How does a protein grip a surface where charged side chains, which prefer water, sit right beside greasy ones, which prefer burial? That is the problem posed by our target, a YlxR domain-containing protein from Chloroflexota, at a site assembled from helices, strands and loops. Every structure and outcome here is a model's prediction, not an experimental measurement.

Here is the target: MKARRSSKQDKIKHVARRTCIACRKIQDKQAMIRIVNTPDGRIEADPGGKKSGRGAYLCKDVGCWEEGLKGNRLEHSLKTGINRESKNNLFNWIKEYLGEI

And here is our starting binder, a nanobody: EVQLLESGGGLVQAGDSLRLSCAASGRTFSSNMMGWFRQAPGKEREFVAAIGSGGDLIYYADSVKGRFTISRDNAKNTVYLQMNSLKPEDTAIYYCAAKEPGRYGYVSRPEAYDYWGQGTQVTVSS

Computed backbone of the complex, before any changes:
């Protein structure tokens, strides 16, 4: 019998956590949006988390999307090239998703 | 950790223009979203405009869209609010605010912002 097993399981919260590719914070998955490289090569936001493909996460924060779509961080995480049109579509998507203004 | 100082407020006539500045000190200005809020006497603080760290992501409240322009100069650690066609209802204390990346929340909500200036008074007479 190992004491480490029982005490750690008793205190574990059952909330999945992910790392944002922009700010590098580890947060609950619900505070993030998955971006997916689908099997047919489209780069899409996946707020439901159910689309097939390799995924990466960004916080529900426009600042993280602005920073995360610069450079090649998203390309590296999704293991694919991403053109300017796809990045613009993602920017437009998050602006509408967070909405409010 | 970020200190914000607004300037450029004053008393003007309806129809006039005014440019507010917000000087930031601290190391993280270039990574922050910056916003302008205002508070009129007897009212809650309301959103005016916001601009992302790269300067391309810009938001305006409906009441100022087309009249106000937000901009930023990251080399000078400064954000600006150009206010044209001012109206008496624009009278308020104007606050500069900064938001660090990774914080969940709407950019129009004061609660999403980590740092605040002390404000500058804008008074628009009819």
């Amino acid at each position: 019998m190992k004491a480490r097993r029982s005490s750690k399981q008793d205190k574990i919260k059952h909330v999945a956590r992910r790392t944002c590719i922009a700010c590098r914070k580890i947060q609950d998955k619900q505070a993030m949006i998955r971006i997916v490289n689908t099997p047919d090569g489209r780069i899409e936001a996946d707020p439901g988390g159910k689309k097939s493909g390799r995924g990466a996460y960004l916080c529900k924060d426009v600042g993280c999307w602005e920073e995360g779509l610069k450079g090649n961080r998203l390309e590296h995480s999704l293991k694919t090239g991403i053109n300017r049109e796809s990045k613009n579509n993602l920017f437009n998507w998050i602006k509408e998703y967070l909405g409010e203004i | 950790e970020v200190q914000l100082l607004e300037s450029g407020g004053g008393l003007v006539q309806a129809g006039d223009s005014l440019r507010l500045s917000c000087a930031a000190s601290g190391r993280t200005f270039s990574s922050n979203m910056m916003g302008w809020f205002r508070q009129a006497p007897g009212k809650e603080r309301e959103f005016v405009a916001a601009i992302g760290s790269g300067g391309d992501l810009i938001y305006y409240a409906d009441s100022v869209k087309g009249r106000f322009t937000i901009s930023r100069d990251n080399a000078k650690n400064t954000v600006y609010l150009q206010m044209n066609s001012l109206k008496p209802e624009d009278t308020a204390i104007y606050y500069c605010a900064a938001k660090e990346p990774g914080r969940y929340g709407y950019v129009s909500r004061p609660e999403a912002y980590d740092y605040w200036g002390q404000g500058t008074q804008v008074t628009v007479s009819s």

Numbering runs sequentially along each chain, not by an antibody scheme. Mutations are always in the nanobody, within its binding loops CDR1, CDR2 and CDR3. Each mutant is built from, and compared with, the best design so far, the current lead.

We begin in CDR2 with Ser53 to Leu and Leu57 to Arg. Ser53 hydrogen-bonds to the target's helical Glu66 and Glu67, while Leu57 rests against its Val62 and Lys95. In this mutant, predicted recognition of the target is poorer, and no reliable pose emerges. Losing a hydroxyl or putting charge beside a valine could be responsible.

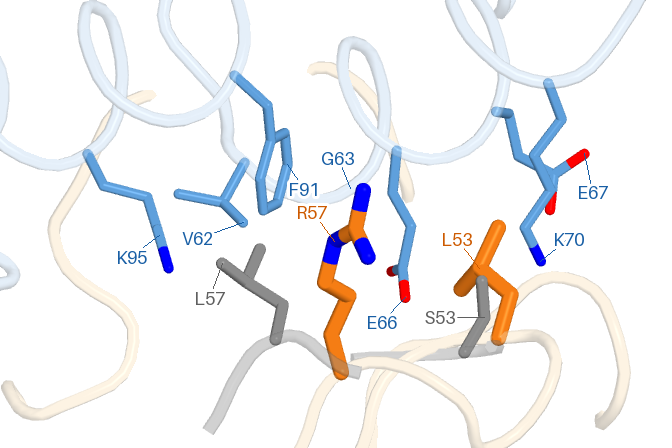
Ser53 to Leu and Leu57 to Arg near target Val62, Glu66, Glu67 and Lys95, with old side chains gray, new ones orange and target residues blue. The close-ups each come from a single predicted structure, whose polar contacts are dashed; the text counts only contacts that most of the models share.

In CDR3, we try Gly102 to Tyr and Tyr104 to Pro. The glycine's backbone bonds to target Gln27 and Asp61, and Tyr104 lies against target Lys60. Predicted engagement intensifies, making this the current lead. Tyr102 keeps the Asp61 bond and covers target Cys23 and Lys25, while Pro104 meets target Ala31. Added packing and a stiffer loop may both help.

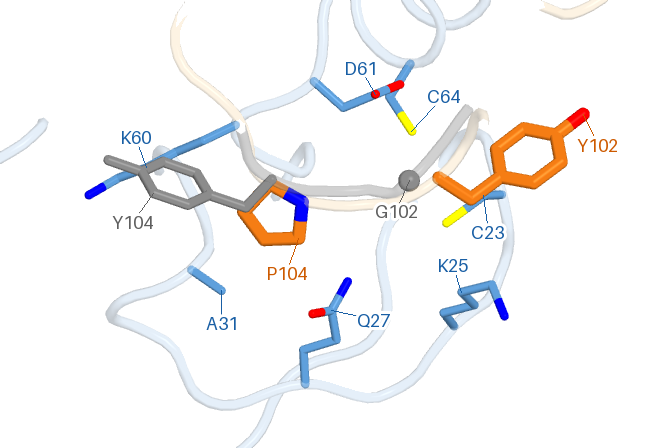
Gly102 to Tyr and Tyr104 to Pro, with target Cys23, Lys25, Ala31 and Asp61.

Next come Leu57 to Trp and Ile58 to Trp. Leu57 now touches target Val62, Glu66, Phe91 and Lys95, and Ile58's backbone bonds to that lysine. The predicted call is sharply reduced binding, with no trustworthy pose. Adjacent tryptophans may be too bulky against these helices.

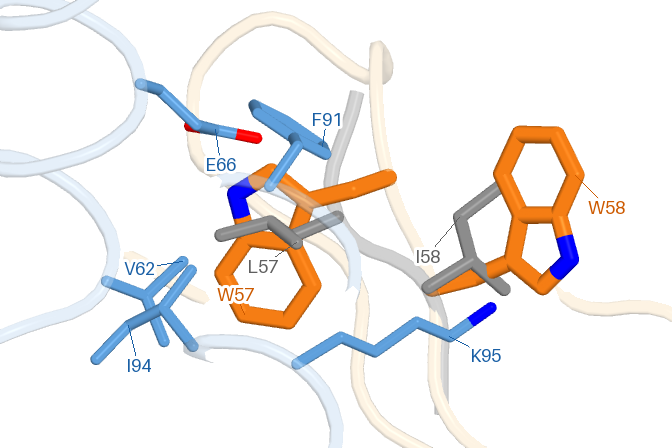
Leu57 to Trp and Ile58 to Trp, with target Val62, Phe91 and Lys95.

Now pair Ile58 to Trp with Gly55 to Leu, at a glycine that grazes target Glu66. This may render the binder far less potent than the current lead, the prediction says. The complex is unresolved; perhaps the turn needs glycine's flexibility, or Trp58 is a shared liability.

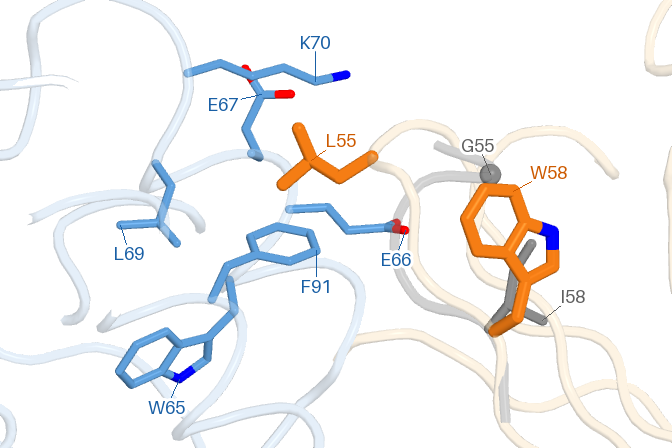
Gly55 to Leu and Ile58 to Trp, with target Glu66, Lys70 and Phe91.

Consider Leu57 to Tyr, at that same helical patch, with Gly105 to Tyr, where glycine bonds backbone to backbone with target Lys60. Modelled recognition is far poorer, and the placement uncertain. A buried hydroxyl at 57 could be costly, as could a side chain crowding the backbone pairing.

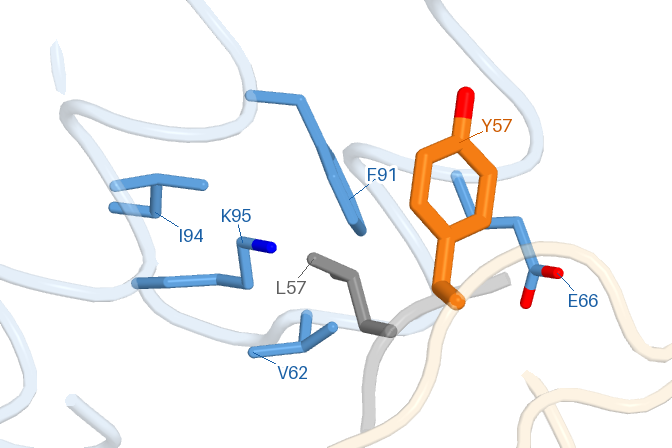
Leu57 to Tyr, with target Val62, Phe91 and Ile94.

Then we have Asp56 to Ser and Tyr106 to Gly. Asp56 sits near the like-charged target Glu66 but forms a salt bridge with target Lys70; Tyr106 leans on target Tyr97, Leu98 and Glu100. Computed engagement wanes steeply, leaving no dependable structure. Any relief of repulsion is probably outweighed by losing the bridge, the ring or both.

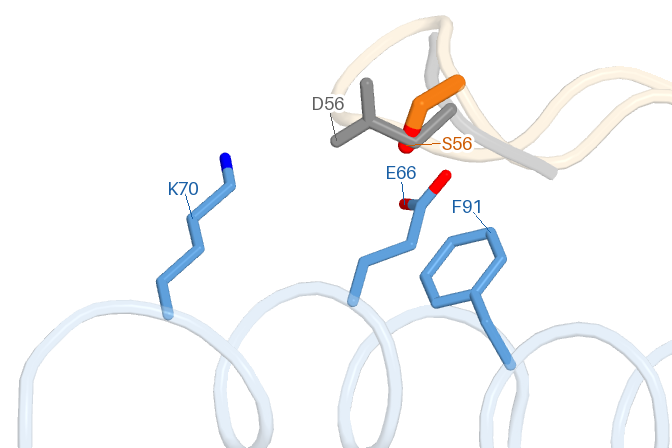
Asp56 to Ser, with target Glu66, Lys70 and Phe91.

What about Gly52 to Phe and Ser108 to Asp? Gly52 skims target Val62 and Glu66, and Ser108 skims target Gly99 and Glu100. The prediction is greatly reduced binding, without a settled pose. The ring may lack room, and the aspartate may repel Glu100.

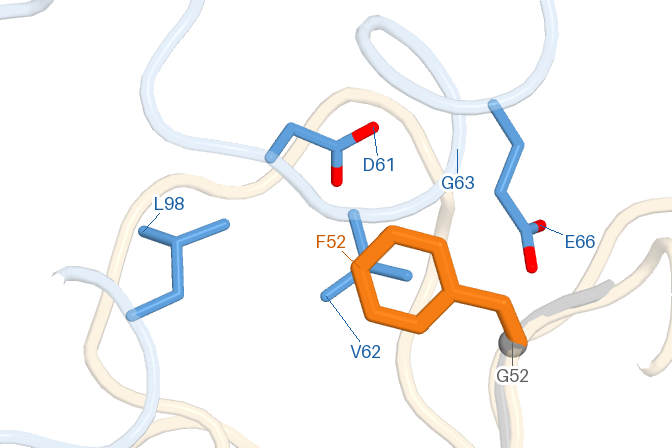
Gly52 to Phe, with target Val62, Gly63 and Glu66.

Take Tyr102 to Thr and Tyr106 to Val, replacing the rings that lie on target Cys23 and Leu98 respectively. We can expect a much less potent binder. No clear pose results, but short, branched side chains plausibly cannot span those surfaces.

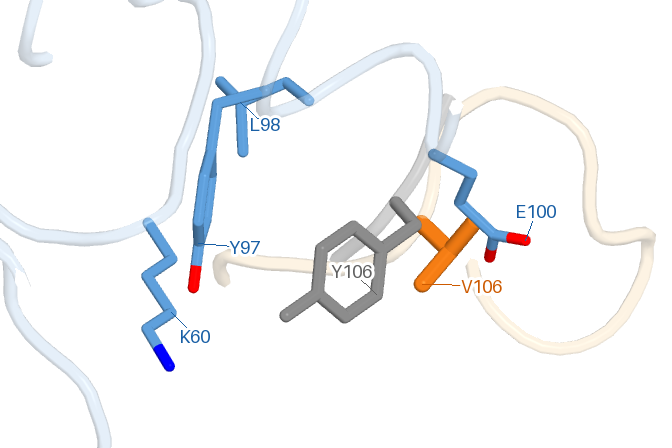
Tyr106 to Val, with target Tyr97, Leu98 and Glu100.

Our next mutations are Ser31 to Thr in CDR1 and Arg103 to Lys. Ser31 has no lasting target contact, and Arg103 only brushes target Lys60 and Asp61. Predicted recognition is better, and both are carried forward. The new residues touch no more than the old, and binder Tyr106 and Arg109 lose contact with target Glu100, so the contacts do not explain the gain.

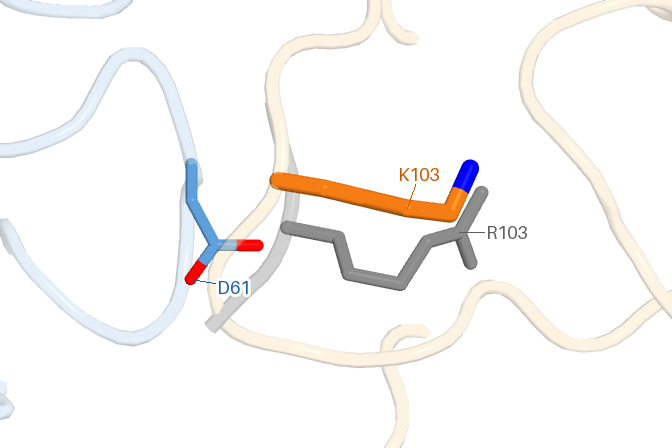
Arg103 to Lys, with target Asp61.

Now come Pro101 to Tyr and Tyr106 to Pro. Pro101 just reaches target Asp61, while Tyr106 still covers target Tyr97 and Leu98. Modelled engagement falls away sharply, with no credible pose. Moving a proline along CDR3 may reshape the loop, besides removing the ring at 106.

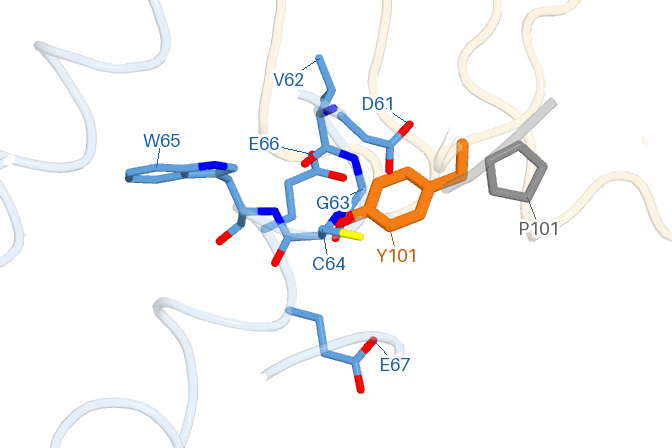
Pro101 to Tyr, with target Asp61, Gly63 and Cys64.

We turn to Lys99 to Arg and Tyr106 to Leu, altering a salt bridge to target Asp61 and that same ring. The computed verdict is much weaker binding. Without a reliable structure, we can only suspect that arginine's broader head fits poorly or that leucine cannot replace a flat ring.

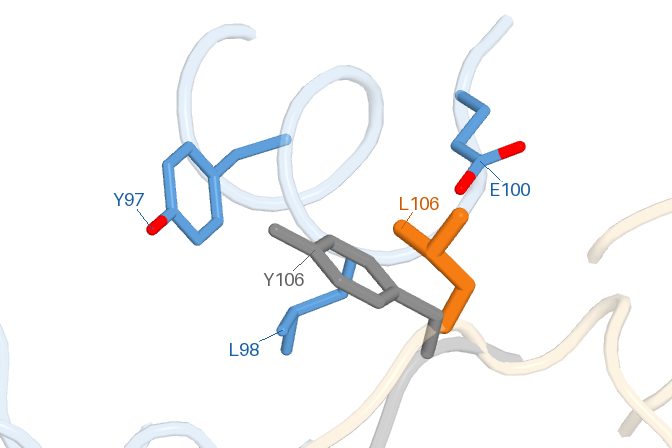
Tyr106 to Leu, with target Tyr97, Leu98 and Glu100.

Suppose we combine Pro101 to Tyr with Tyr102 to Gly. The proline makes little contact, whereas Tyr102 lies against target Cys23, Lys25 and Cys64. By prediction, this may render the binder more potent, and it becomes the current lead. Tyr101 settles on target Cys23, Gly63 and Cys64 and makes a backbone hydrogen bond to target Lys25. Gly102 keeps the backbone bonds to target Gln27 and Asp61. The ring has effectively moved over by one position, apparently a better approach to the cysteines. Tyr101 is therefore tolerable, at least beside glycine and with Tyr106 intact.

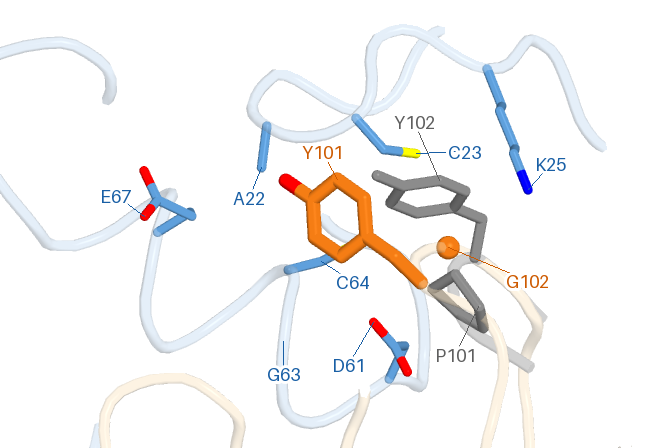
Pro101 to Tyr and Tyr102 to Gly, with target Cys23, Lys25, Gly63 and Cys64.

Next are Asn32 to Leu, at a residue without steady target contact, and Tyr106 to Pro, over target Tyr97 and Leu98. Predicted recognition is poorer. Pro106 touches target Leu98 and Glu100, and its neighbors gain backbone bonds to Glu100. But binder Met33 leaves target Val62, and binder Ser53 and Gly54 lose backbone bonds to target Glu66. The nanobody seems to shift toward one edge of the site at the other's expense.

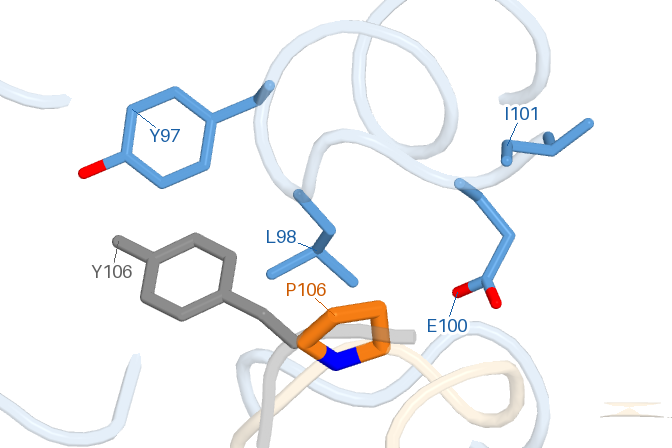
Tyr106 to Pro, with target Tyr97, Leu98 and Glu100.

Now try Leu57 to Phe and Tyr106 to Phe, at the residues lying on the target's Val62 and Phe91 and on its Tyr97 and Leu98 respectively. Computed engagement intensifies, and both mutations join the current lead. Phe57 keeps leucine's packing partners and also reaches target Trp65 and Ile94, while Phe106 adds target Glu100. Binder Tyr59 gains a hydrogen bond to the backbone of target Lys95. Phenylalanine plausibly fills the patch at 57 without tryptophan's bulk, tyrosine's hydroxyl or arginine's charge, though we cannot credit either mutation alone.

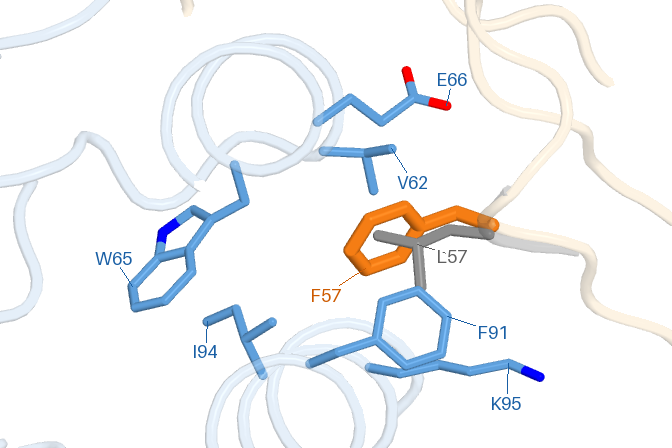
Leu57 to Phe, with target Val62, Trp65, Phe91 and Ile94.

Then come Phe57 to Leu, in that patch, and Tyr59 to Ile, where tyrosine bonds to target Lys95 and rests on it and Gly99. The predicted call is greatly reduced binding, with no firm pose. Leucine served in earlier leads, which casts suspicion on Ile59, although both mutations remove aromatic surface.

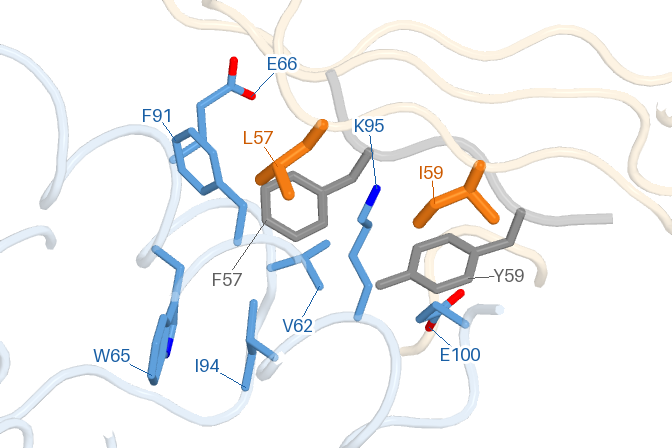
Phe57 to Leu and Tyr59 to Ile, with target Trp65, Ile94 and Lys95.

We can also pair Tyr59 to Ile with Phe106 to Pro, replacing the ring on target Tyr97, Leu98 and Glu100. The binder is expected to be far less potent. Ile59 touches Glu100 instead of target Lys95, Pro106 makes only glancing contact, and binder Met33, Ser53 and Gly54 lose interactions. The rings probably help seat the whole nanobody.

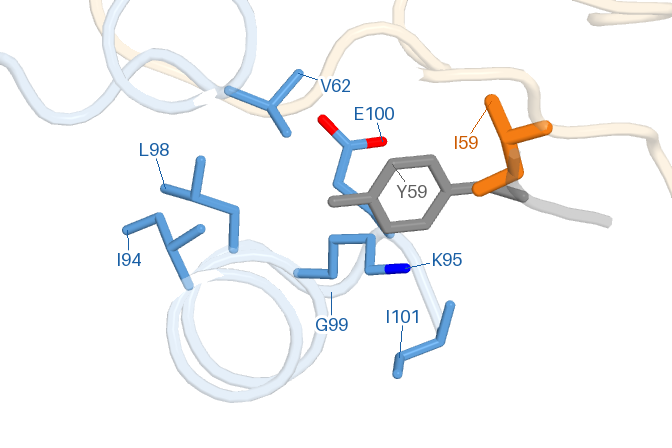
Tyr59 to Ile, with target Lys95, Gly99 and Glu100.

What if Phe106 to Pro comes instead with Asn32 to Leu, still without steady contact? Modelled recognition is poorer than the current lead's. Pro106 again only grazes target Leu98 and Glu100, and the same contacts with target Val62 and Glu66 disappear. That recurring pattern implicates the proline, and the milder decline suggests Ile59 carries its own cost.

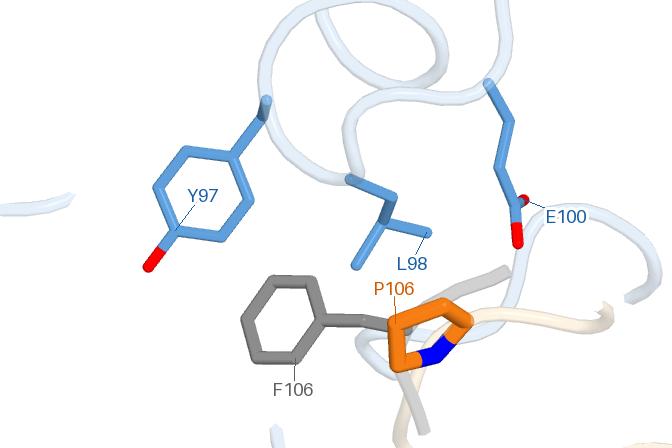
Phe106 to Pro, with target Tyr97, Leu98 and Glu100.

Consider Gly52 to Lys, at the light contact with target Val62 and Glu66, alongside Phe106 to Leu, over target Tyr97, Leu98 and Glu100. Predicted engagement wanes severely, and no convincing complex forms. Position 52 may have no space for a large side chain, and leucine may again be a poor substitute for a ring.

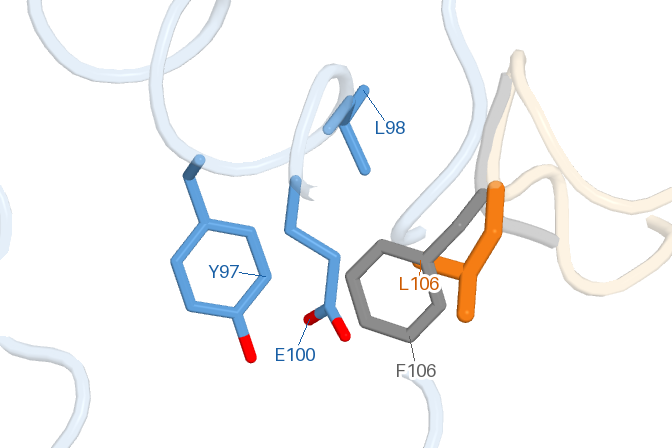
Phe106 to Leu, with target Tyr97, Leu98 and Glu100.

The best design overall is thus the mutant that introduces Phe57 and Phe106. It also carries Thr31, Tyr101, Lys103 and Pro104, with glycine restored at 102. It is predicted to bind far better than the start, through a confidently modelled interface.

Here is its sequence: EVQLLESGGGLVQAGDSLRLSCAASGRTFSTNMMGWFRQAPGKEREFVAAIGSGGDFIYYADSVKGRFTISRDNAKNTVYLQMNSLKPEDTAIYYCAAKEYGKPGFVSRPEAYDYWGQGTQVTVSS

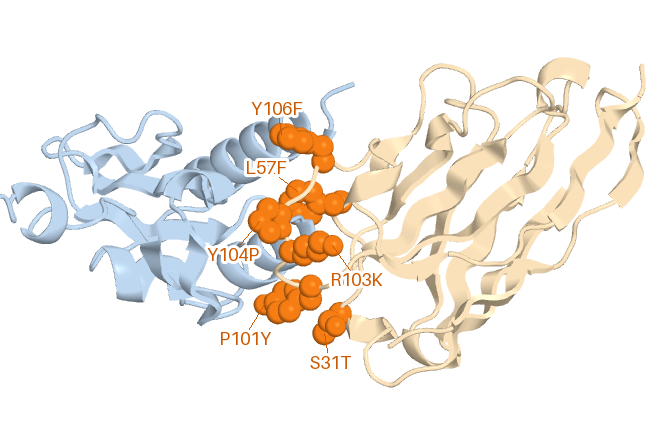
The final complex, with the target pale blue, the binder pale orange and side chains that differ from the start as orange spheres.

So what does this target want? The predictions favor aromatic rings framed by hydrogen bonds. They put phenylalanine at binder position 57 against the target's helical hydrophobic patch, tyrosine at 59 beside its Lys95, tyrosine at 101 over its Cys23 and Cys64, and phenylalanine or tyrosine at 106 on its Tyr97 and Leu98. Around these, binder residues 53 to 55 offer their backbone to target Glu66, binder Gly102 and Gly105 bond to target Asp61 and Lys60, and binder Lys99 and Arg109 pair with target Asp61 and Glu100.

Because the mutations come in pairs, individual blame remains an inference. Still, the predictions favor avoiding large side chains at binder glycines 52, 55 and 105, arginine, tyrosine or tryptophan at 57, tryptophan at 58, and loss of the ring at 59 or 106.